User: What does this nanobody cover on its target, an Asp23/Gls24 family envelope stress response protein from Actinomycetes?

Expert: Mostly a greasy patch where helices meet neighbouring loops, with a few charged residues at its edge. The sequence shown may be only one domain of the protein.

User: Here are the two chains, each numbered straight along its sequence rather than by an antibody scheme.
Target: MSSHAGSADTDADLIAARVLAVPGVAGLHGGEFGEVATYLPGRRVLGVRLTDPGCAVHIVVAYPNNVVDVADAVHRAVAPLIAGPVTVTVEDVADSTAAAPADTLEGTSR
Starting nanobody: QVQLQESGGGLVQAGGSLRLSCAASGNSDELLRMGWYRQAPGKEREFVAAIGLSDRTNYADSVKGRFTISRDNAKNTVYLQMNSLKPEDTAVYYCASGLEKYWGQGTQVTVSS

The two are predicted to dock like this:
């Protein structure tokens, strides 16, 4: 079975899960127009774009974390998965003092 | 807690082929991305090839089309098939895992003209 059969975790799902587990990440960000995404049957993974041989990851950092430190930690979490270059872009900084981050790593439709 | 052991190096004439092997043991998360690097005398270590998720691969421009990285997940072994070898491919070849966190001891490849 190719990894594209559409029923199991994909590379983009695995990458997204690793990113969201990094302390200080408030979420993934699809860019200004949703242009940073991986498209899958019936859904998309925002904030992860496979650029063969590498990938691009766009995130929102939770205030008051240092954006450089969080981006670096995201890079360290993703780079061991990917054969090529990994780029991390911080799109925004969000206040997370009101509520806990989302519990699920599957893409909530947005 | 990752151990890497390279093999398959040797002396070969220009235009020839060699296959390097890297046997790996340890935590499977540390073995998701595996790669080959090389270092010629007096030069810095340079990237050759890597394999990662879904066996996606990446190659240095200097080896693209001549070298092929692959792996056998059942044996935790990564291979580098080197074809059309040139004298400038002469180097010690190193296997690495993770973000270059773990390294093998290296295997010498010498390509004579």
């Amino acid at each position: 079975m190719s990894s594209h059969a559409g029923s199991a975790d994909t590379d983009a799902d695995l990458i997204a899960a690793r990113v969201l587990a990094v302390p200080g990440v408030a979420g993934l960000h699809g860019g200004e127009f949703g242009e940073v995404a991986t498209y899958l049957p019936g859904r998309r993974v925002l904030g992860v774009r496979l650029t063969d041989p590498g990938c691009a990851v766009h995130i929102v950092v939770a205030y008051p974390n240092n954006v450089v430190d969080v981006a670096d930690a995201v890079h360290r979490a993703v780079a061991p998965l990917i054969a090529g270059p990994v780029t991390v872009t911080v799109e925004d900084v969000a206040d997370s003092t009101a509520a806990a981050p989302a519990d699920t790593l599957e893409g909530t439709s947005r | 807690q990752v151990q890497l052991q390279e093999s398959g190096g040797g002396l070969v004439q220009a235009g020839g082929s060699l296959r390097l092997s890297c046997a790996a043991s340890g935590n499977s998360d540390e073995l998701l991305r595996m790669g080959w690097y090389r270092q010629a005398p007096g030069k810095e270590r340079e990237f050759v090839a890597a394999i990662g998720l879904s066996d996606r691969t990446n190659y240095a421009d200097s080896v693209k089309g001549r070298f092929t990285i692959s792996r056998d997940n059942a044996k935790n072994t990564v291979y580098l098939q080197m074809n059309s070898l040139k004298p400038e491919d002469t180097a010690v070849y190193y296997c690495a895992s993770g973000l270059e966190k773990y390294w093998g001891q290296g295997t010498q490849v010498t390509v004579s003209s």
How are the mutants judged?

Expert: Nothing here is measured at the bench: the structures are computed, and each effect is called from how a structure prediction model scores the interface. Each mutant is compared with the baseline, the best design so far.

User: The first mutant combines R33T and L99M. What do those residues do beforehand?

Expert: Binder Arg33, in CDR1, shares a backbone-to-backbone hydrogen bond with target Pro80, packs against Pro80 and Ile82, and hydrogen-bonds to the backbone of Ile82. Binder Leu99, in CDR3, packs against target Ala79 and Pro80. For binding, the double swap is a predicted downgrade, and a large one. The model finds no placement it trusts, so the new contacts are unknown. A likely factor is that threonine is shorter than arginine and carries no charge, but the paired swaps can't be separated.

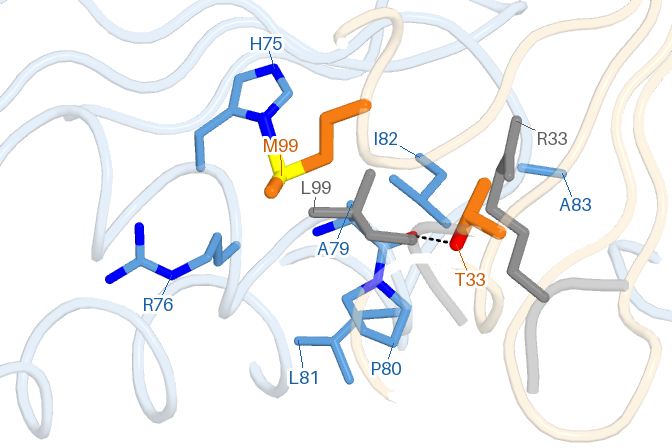
R33T and L99M near target Ala79, Pro80 and Ile82, with old side chains gray, new ones orange and target residues blue. The close-ups each come from a single predicted structure, whose polar contacts are dashed; some don't hold up in repeat predictions, and the text doesn't count them.

User: From the same baseline, does E30D with L99Y gain or lose affinity?

Expert: Binder Glu30 has no lasting contact with the target, while Leu99 packs on Ala79 and Pro80. The pair is predicted to gain affinity, by a clear margin. Asp30 still makes no steady contact. Tyr99 keeps both of leucine's partners and adds target His75, perhaps because its aromatic ring offers a broader surface. Both swaps are carried forward.

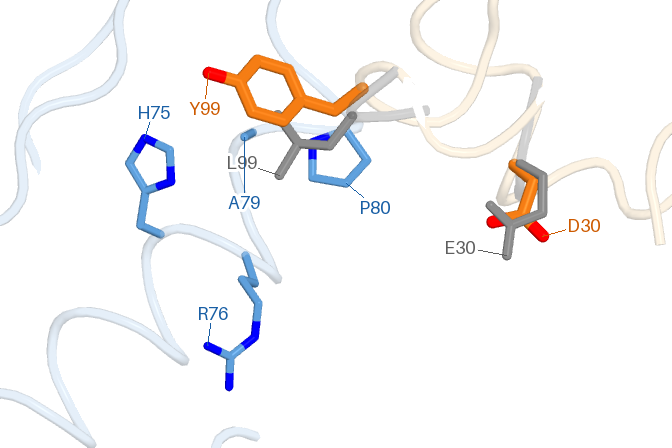
L99Y and E30D, with target His75, Ala79 and Pro80.

User: With Asp30 and Tyr99 now in the baseline, is S54R plus Y99L a stronger binder?

Expert: Binder Ser54, in CDR2, hydrogen-bonds to target Asp11, and Tyr99 packs on His75, Ala79 and Pro80. No, the mutant is predicted to be much weaker. Its pose is too uncertain to read contacts from. Arginine's charge could in principle suit Asp11, so charge alone doesn't explain the result; its much greater bulk may be a problem, and the aromatic ring at 99 is gone too.

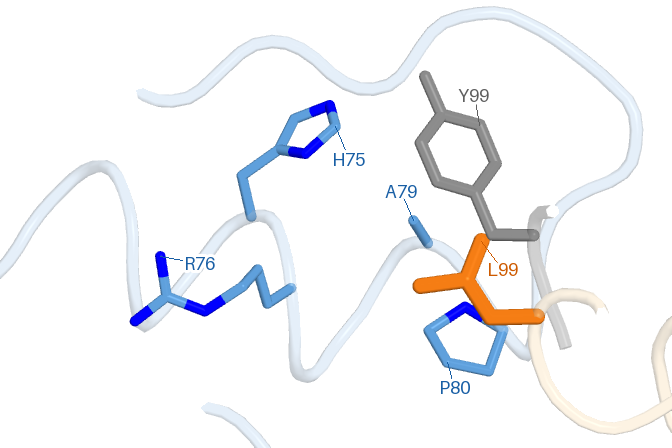
Y99L beside target His75, Ala79 and Pro80.

User: Is I51M with Y99T worth synthesizing for tighter binding?

Expert: Binder Ile51 only grazes target Ala83, whereas Tyr99 has the three-residue packing just described. Probably not: the model expects far worse binding. It offers no dependable view of the new interface. Threonine is small and has no aromatic ring, so lost packing at 99 is a reasonable inference, though I51M may contribute.

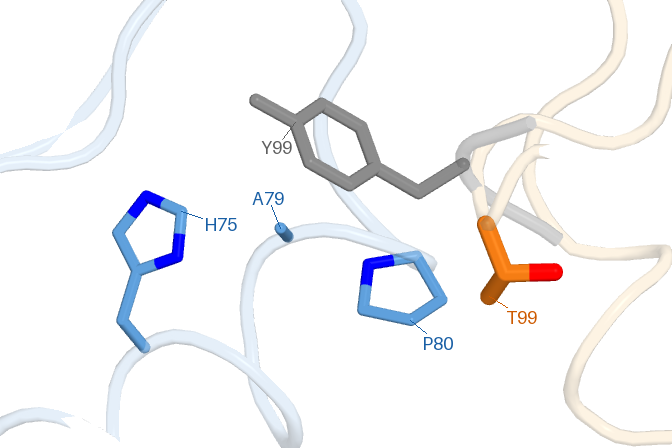
Y99T laid onto the baseline pose, near target His75, Ala79 and Pro80.

User: Would A50S with L53F outcompete the baseline?

Expert: Both residues are in CDR2. Binder Ala50 packs on target Ala83. Leu53 packs on Asp11, Leu14 and Leu81, and shares a backbone-to-backbone hydrogen bond with Leu81. Plausibly it would lose, and by a lot, according to the prediction. The mutant's contacts can't be assigned with confidence. Phenylalanine is greasy like leucine but larger, so a poor fit in size or shape is one possible reason.

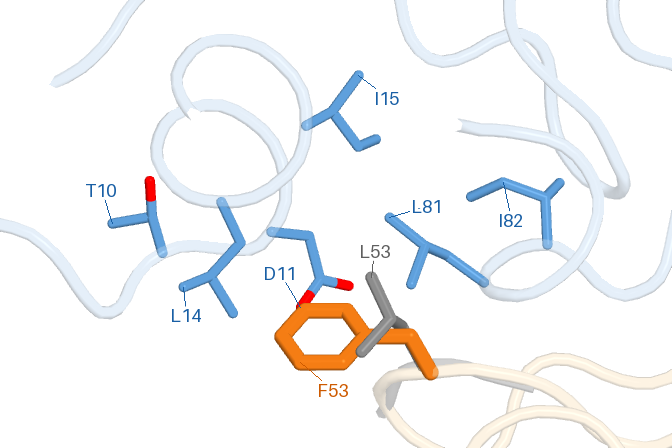
L53F laid onto the baseline pose, near target Asp11, Leu14 and Leu81.

User: Now L53I with R56P: upgrade or downgrade?

Expert: Leu53 has the contacts just listed, and binder Arg56 packs on target Asp52 and forms a salt bridge with it. This is a predicted downgrade, again a large one, with no reliable pose to inspect. Proline has no charge to pair with Asp52. Isoleucine is as greasy as leucine but differently branched, so shape may matter at 53 as well.

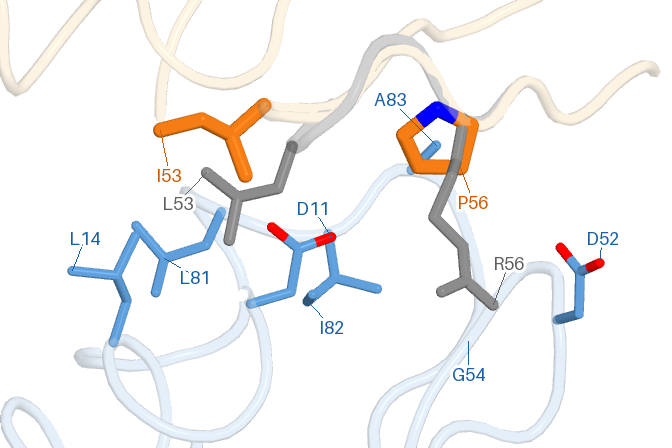
R56P and L53I laid onto the baseline pose, near target Leu14, Asp52 and Leu81.

User: Does S28P with S54G gain or lose affinity?

Expert: Binder Ser28 has no steady contact, and Ser54 hydrogen-bonds to target Asp11. The mutant is predicted to gain affinity, clearly though not dramatically. Gly54 now bonds to Asp11 through its own backbone, and Leu53 also reaches target Ile15, while Tyr99 loses His75. Glycine's lack of a side chain may let the loop sit closer. Pro28 still touches nothing steadily, so its share is unknown. Both swaps join the baseline.

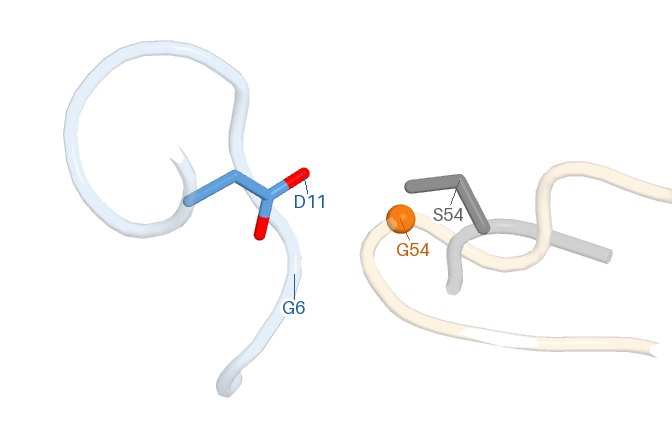
S54G beside target Asp11.

User: Starting from that updated baseline, is R56T plus Y99K a stronger binder?

Expert: Arg56 now hydrogen-bonds to the backbone of target Thr51, and Tyr99 packs on Ala79 and Pro80. No, it is predicted to be much weaker. Thr56 makes only marginal contact with Asp52, Pro53 and Ala83, and Lys99 keeps Ala79 but loses Pro80. A shorter side chain at 56 and a charged, non-aromatic one at 99 would both plausibly cost contact.

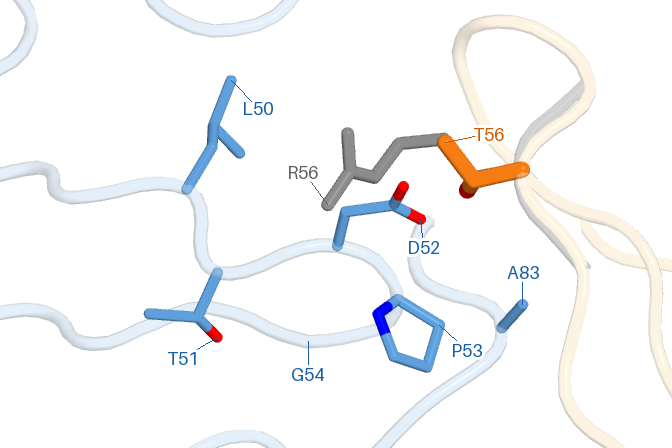
R56T near target Thr51, Asp52 and Pro53.

User: Is A50D with Y99L worth making?

Expert: Ala50 packs on target Ala83, and Tyr99 on Ala79 and Pro80. It probably binds worse, the model suggests, though the drop is less severe than for many of the mutants above. Surprisingly, Asp50 and Leu99 keep those same partners. Arg33 even gains hydrogen bonds to the backbones of Ala79 and Gly84, plus packing on Ala83. Against that, Asp29 loses its salt bridge with target Arg18, and Leu32 and Arg33 lose their packing on Leu81. Those losses may outweigh the gains, but the contacts don't settle it.

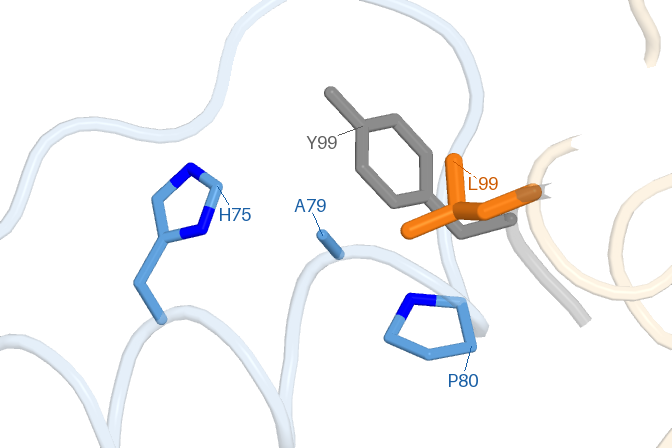
Y99L beside target His75, Ala79 and Pro80.

User: Would L32A with G98N outcompete the baseline?

Expert: Binder Leu32, in CDR1, packs on target Leu81, and Gly98, in CDR3, just brushes Pro80. Plausibly it would lose heavily, by the model's reckoning. Ala32 still meets Leu81 and Asn98 now packs on Pro80, but the whole pose shifts and Tyr99 comes away from Pro80. Alanine offers less greasy surface than leucine, which may loosen the fit; Asn98 could equally be involved.

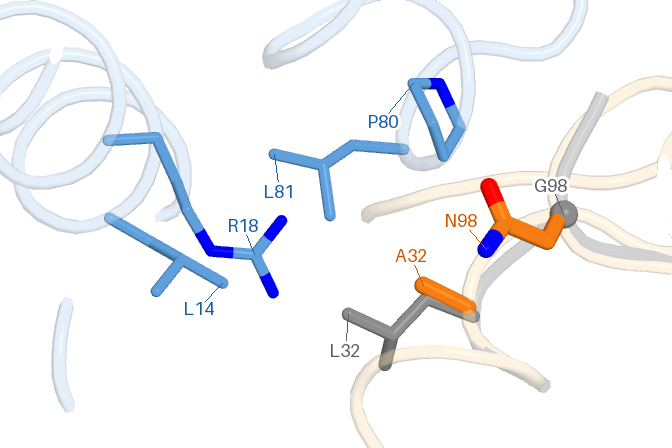
L32A and G98N near target Pro80 and Leu81.

User: And D29W with L32D: upgrade or downgrade?

Expert: Binder Asp29 forms a salt bridge with target Arg18, and Leu32 packs on Leu81. The prediction is a steep downgrade, with no settled pose. Tryptophan can't supply the negative charge that pairs with Arg18, and Asp32 sets a charge where a greasy side chain met leucine. Either could hurt.

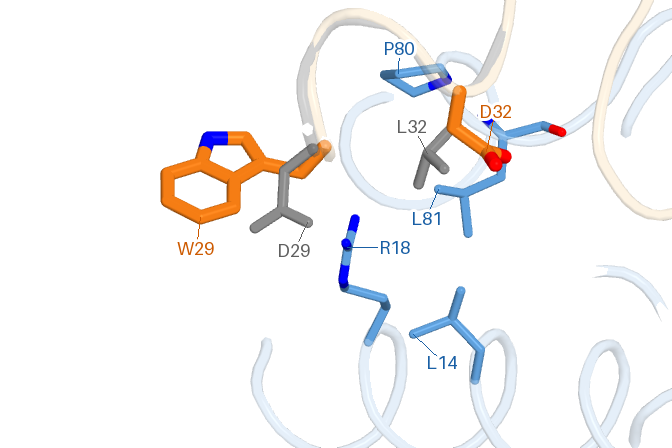
L32D and D29W laid onto the baseline pose, near target Arg18 and Leu81.

User: Does R33F with T57M gain or lose affinity?

Expert: In this baseline, Arg33 packs on target Pro80, Leu81 and Ile82, hydrogen-bonds to the backbones of Ile82 and Ala83, and keeps its backbone-to-backbone bond with Pro80. Binder Thr57 merely skims Pro53 and Ala83. The mutant is predicted to lose a great deal of affinity, and its interface can't be resolved. Phenylalanine can pack, but its side chain can't form arginine's hydrogen bonds, which is a likely part of the cost.

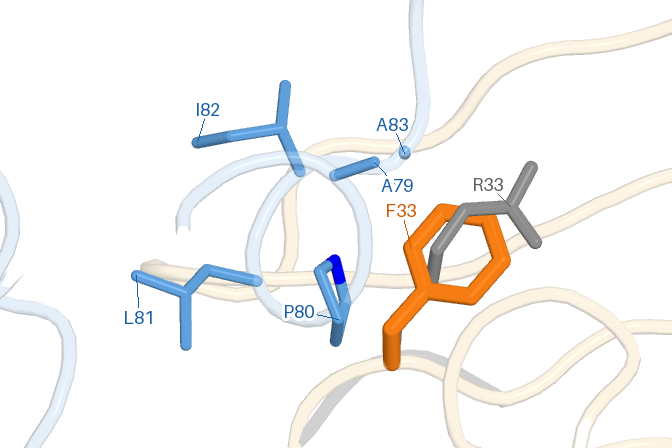
R33F laid onto the baseline pose, near target Pro80, Ile82 and Ala83.

User: Take R33F with G98V instead. Is that a stronger binder?

Expert: Arg33 has the same contacts as before, and Gly98 lies at the fringe of Pro80. No, it is predicted to be far weaker, once more without a trustworthy pose. With a different partner, R33F fares just as badly, which fits a need for arginine's polar reach, though neither mutant tests it alone.

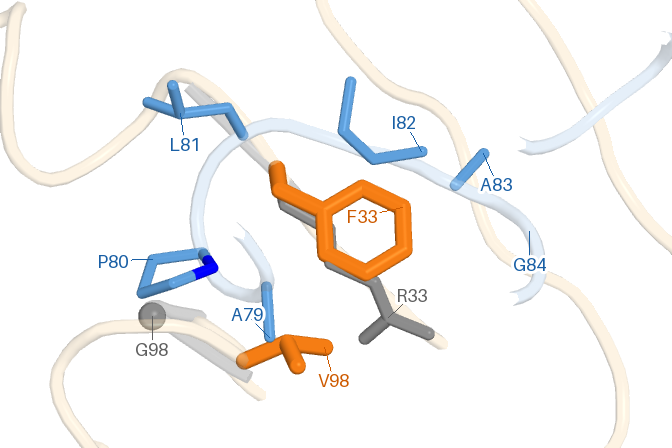
R33F and G98V laid onto the baseline pose, near target Pro80, Ile82 and Ala83.

User: Is L53Y with Y99M worth synthesizing?

Expert: Leu53 packs on target Asp11, Leu14, Ile15 and Leu81 and keeps its backbone bond with Leu81; Tyr99 packs on Ala79 and Pro80. It probably binds much worse, going by the prediction, and the model is unsure where the pieces sit. Tyrosine is larger and more polar than leucine, while methionine gives up the ring at 99.

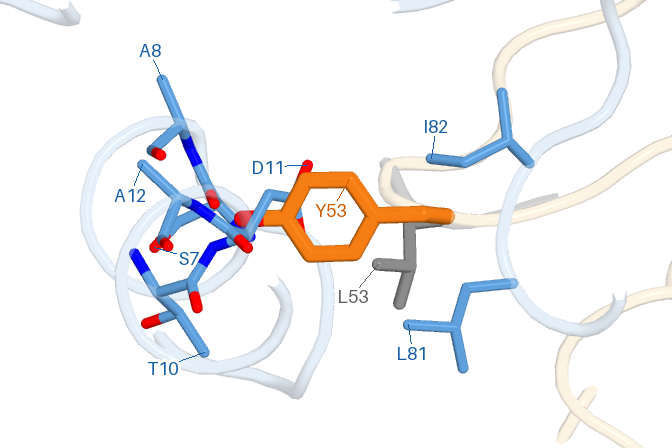
L53Y laid onto the baseline pose, near target Asp11 and Leu81.

User: Would N58T with Y99W outcompete the baseline?

Expert: Binder Asn58, in CDR2, packs on target Pro53, Ala83 and Gly84 and hydrogen-bonds to the backbone of Ala83. Tyr99 packs on Ala79 and Pro80. Plausibly it would lose by a wide margin, the model predicts, and no firm contacts can be given. Tryptophan is aromatic but bulkier than tyrosine, and threonine is shorter than asparagine, so either fit may suffer.

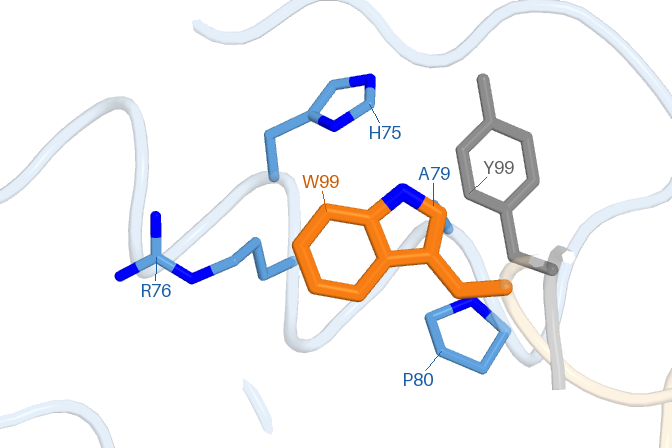
Y99W laid onto the baseline pose, near target His75, Ala79 and Pro80.

User: What about R56G with N58H, upgrade or downgrade?

Expert: Arg56 hydrogen-bonds to the backbone of target Thr51, and Asn58 has the contacts just given. It is a predicted downgrade, clear but not among the steepest. His58 keeps the packing on Pro53, Ala83 and Gly84 but loses the hydrogen bond to Ala83. Gly56, with no side chain to reach Thr51, only skirts Pro53 and Ala83. Two lost hydrogen bonds fit the decline.

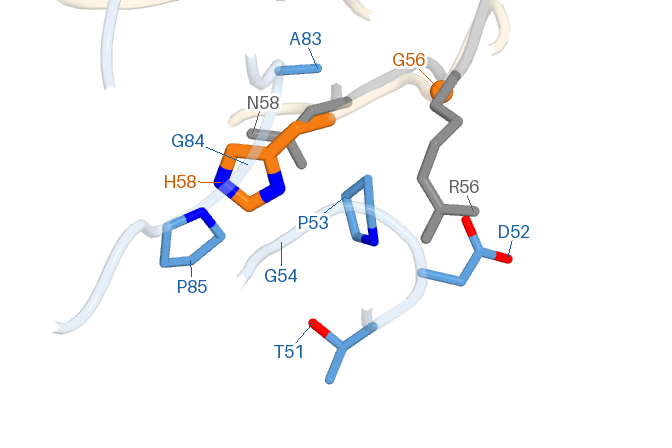
N58H and R56G near target Thr51, Pro53 and Ala83.

User: Does R33W with G54L gain or lose affinity?

Expert: Arg33 holds the Pro80 to Ala83 stretch as described, and Gly54 makes its backbone hydrogen bond to target Asp11. The mutant is predicted to lose affinity, by a large margin, and its pose stays unclear. Tryptophan lacks arginine's charge, and leucine puts bulk where glycine has none; both are plausible causes.

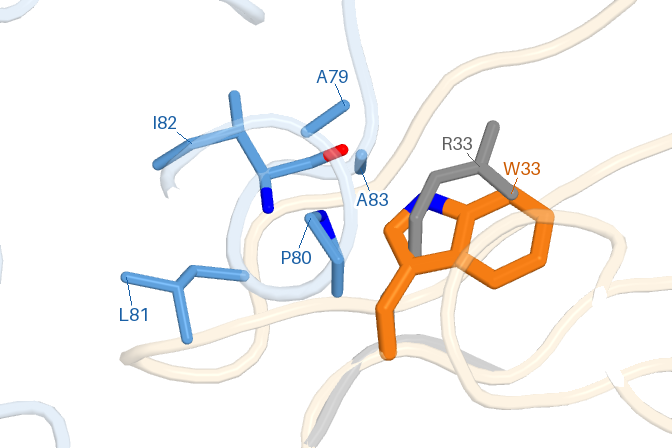
R33W laid onto the baseline pose, near target Pro80, Ile82 and Ala83.

User: So which design stands at the end?

Expert: The baseline that already carries S28P, E30D, S54G and L99Y. It is predicted to be far better than the start, with moderate confidence in its interface.
Final nanobody: QVQLQESGGGLVQAGGSLRLSCAASGNPDDLLRMGWYRQAPGKEREFVAAIGLGDRTNYADSVKGRFTISRDNAKNTVYLQMNSLKPEDTAVYYCASGYEKYWGQGTQVTVSS

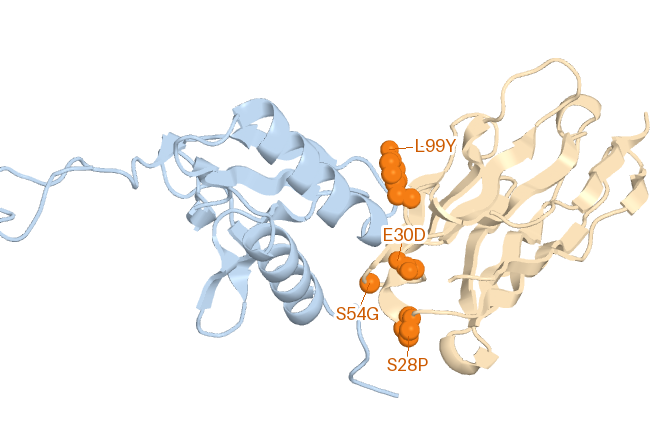
The whole final complex, with the target pale blue, the binder pale orange and the side chains that differ from the start as orange spheres.

User: What does this target want from a binder, then?

Expert: The predictions favor a greasy core with polar anchors around it. Position 53 favors leucine against Leu14, Ile15 and Leu81; phenylalanine, isoleucine and tyrosine all appear in losing pairs. Position 99 favors tyrosine over Ala79 and Pro80, with leucine, methionine, threonine, lysine and tryptophan all faring worse in company. Position 33 favors arginine, long and able to hydrogen-bond to the backbones of Ile82 and Ala83; avoid threonine, phenylalanine and tryptophan there.

Around that core, keep Asp29 for Arg18, Leu32 for Leu81, Arg56 for Thr51 and Asn58 for Ala83. Small residues look best at 50, where alanine meets Ala83, and at 54, where glycine's backbone meets Asp11; avoid bulk at 54 and a charge at 50. Because every mutant pairs two swaps, these are leanings rather than isolated effects, and whether any of these designs really binds remains unknown.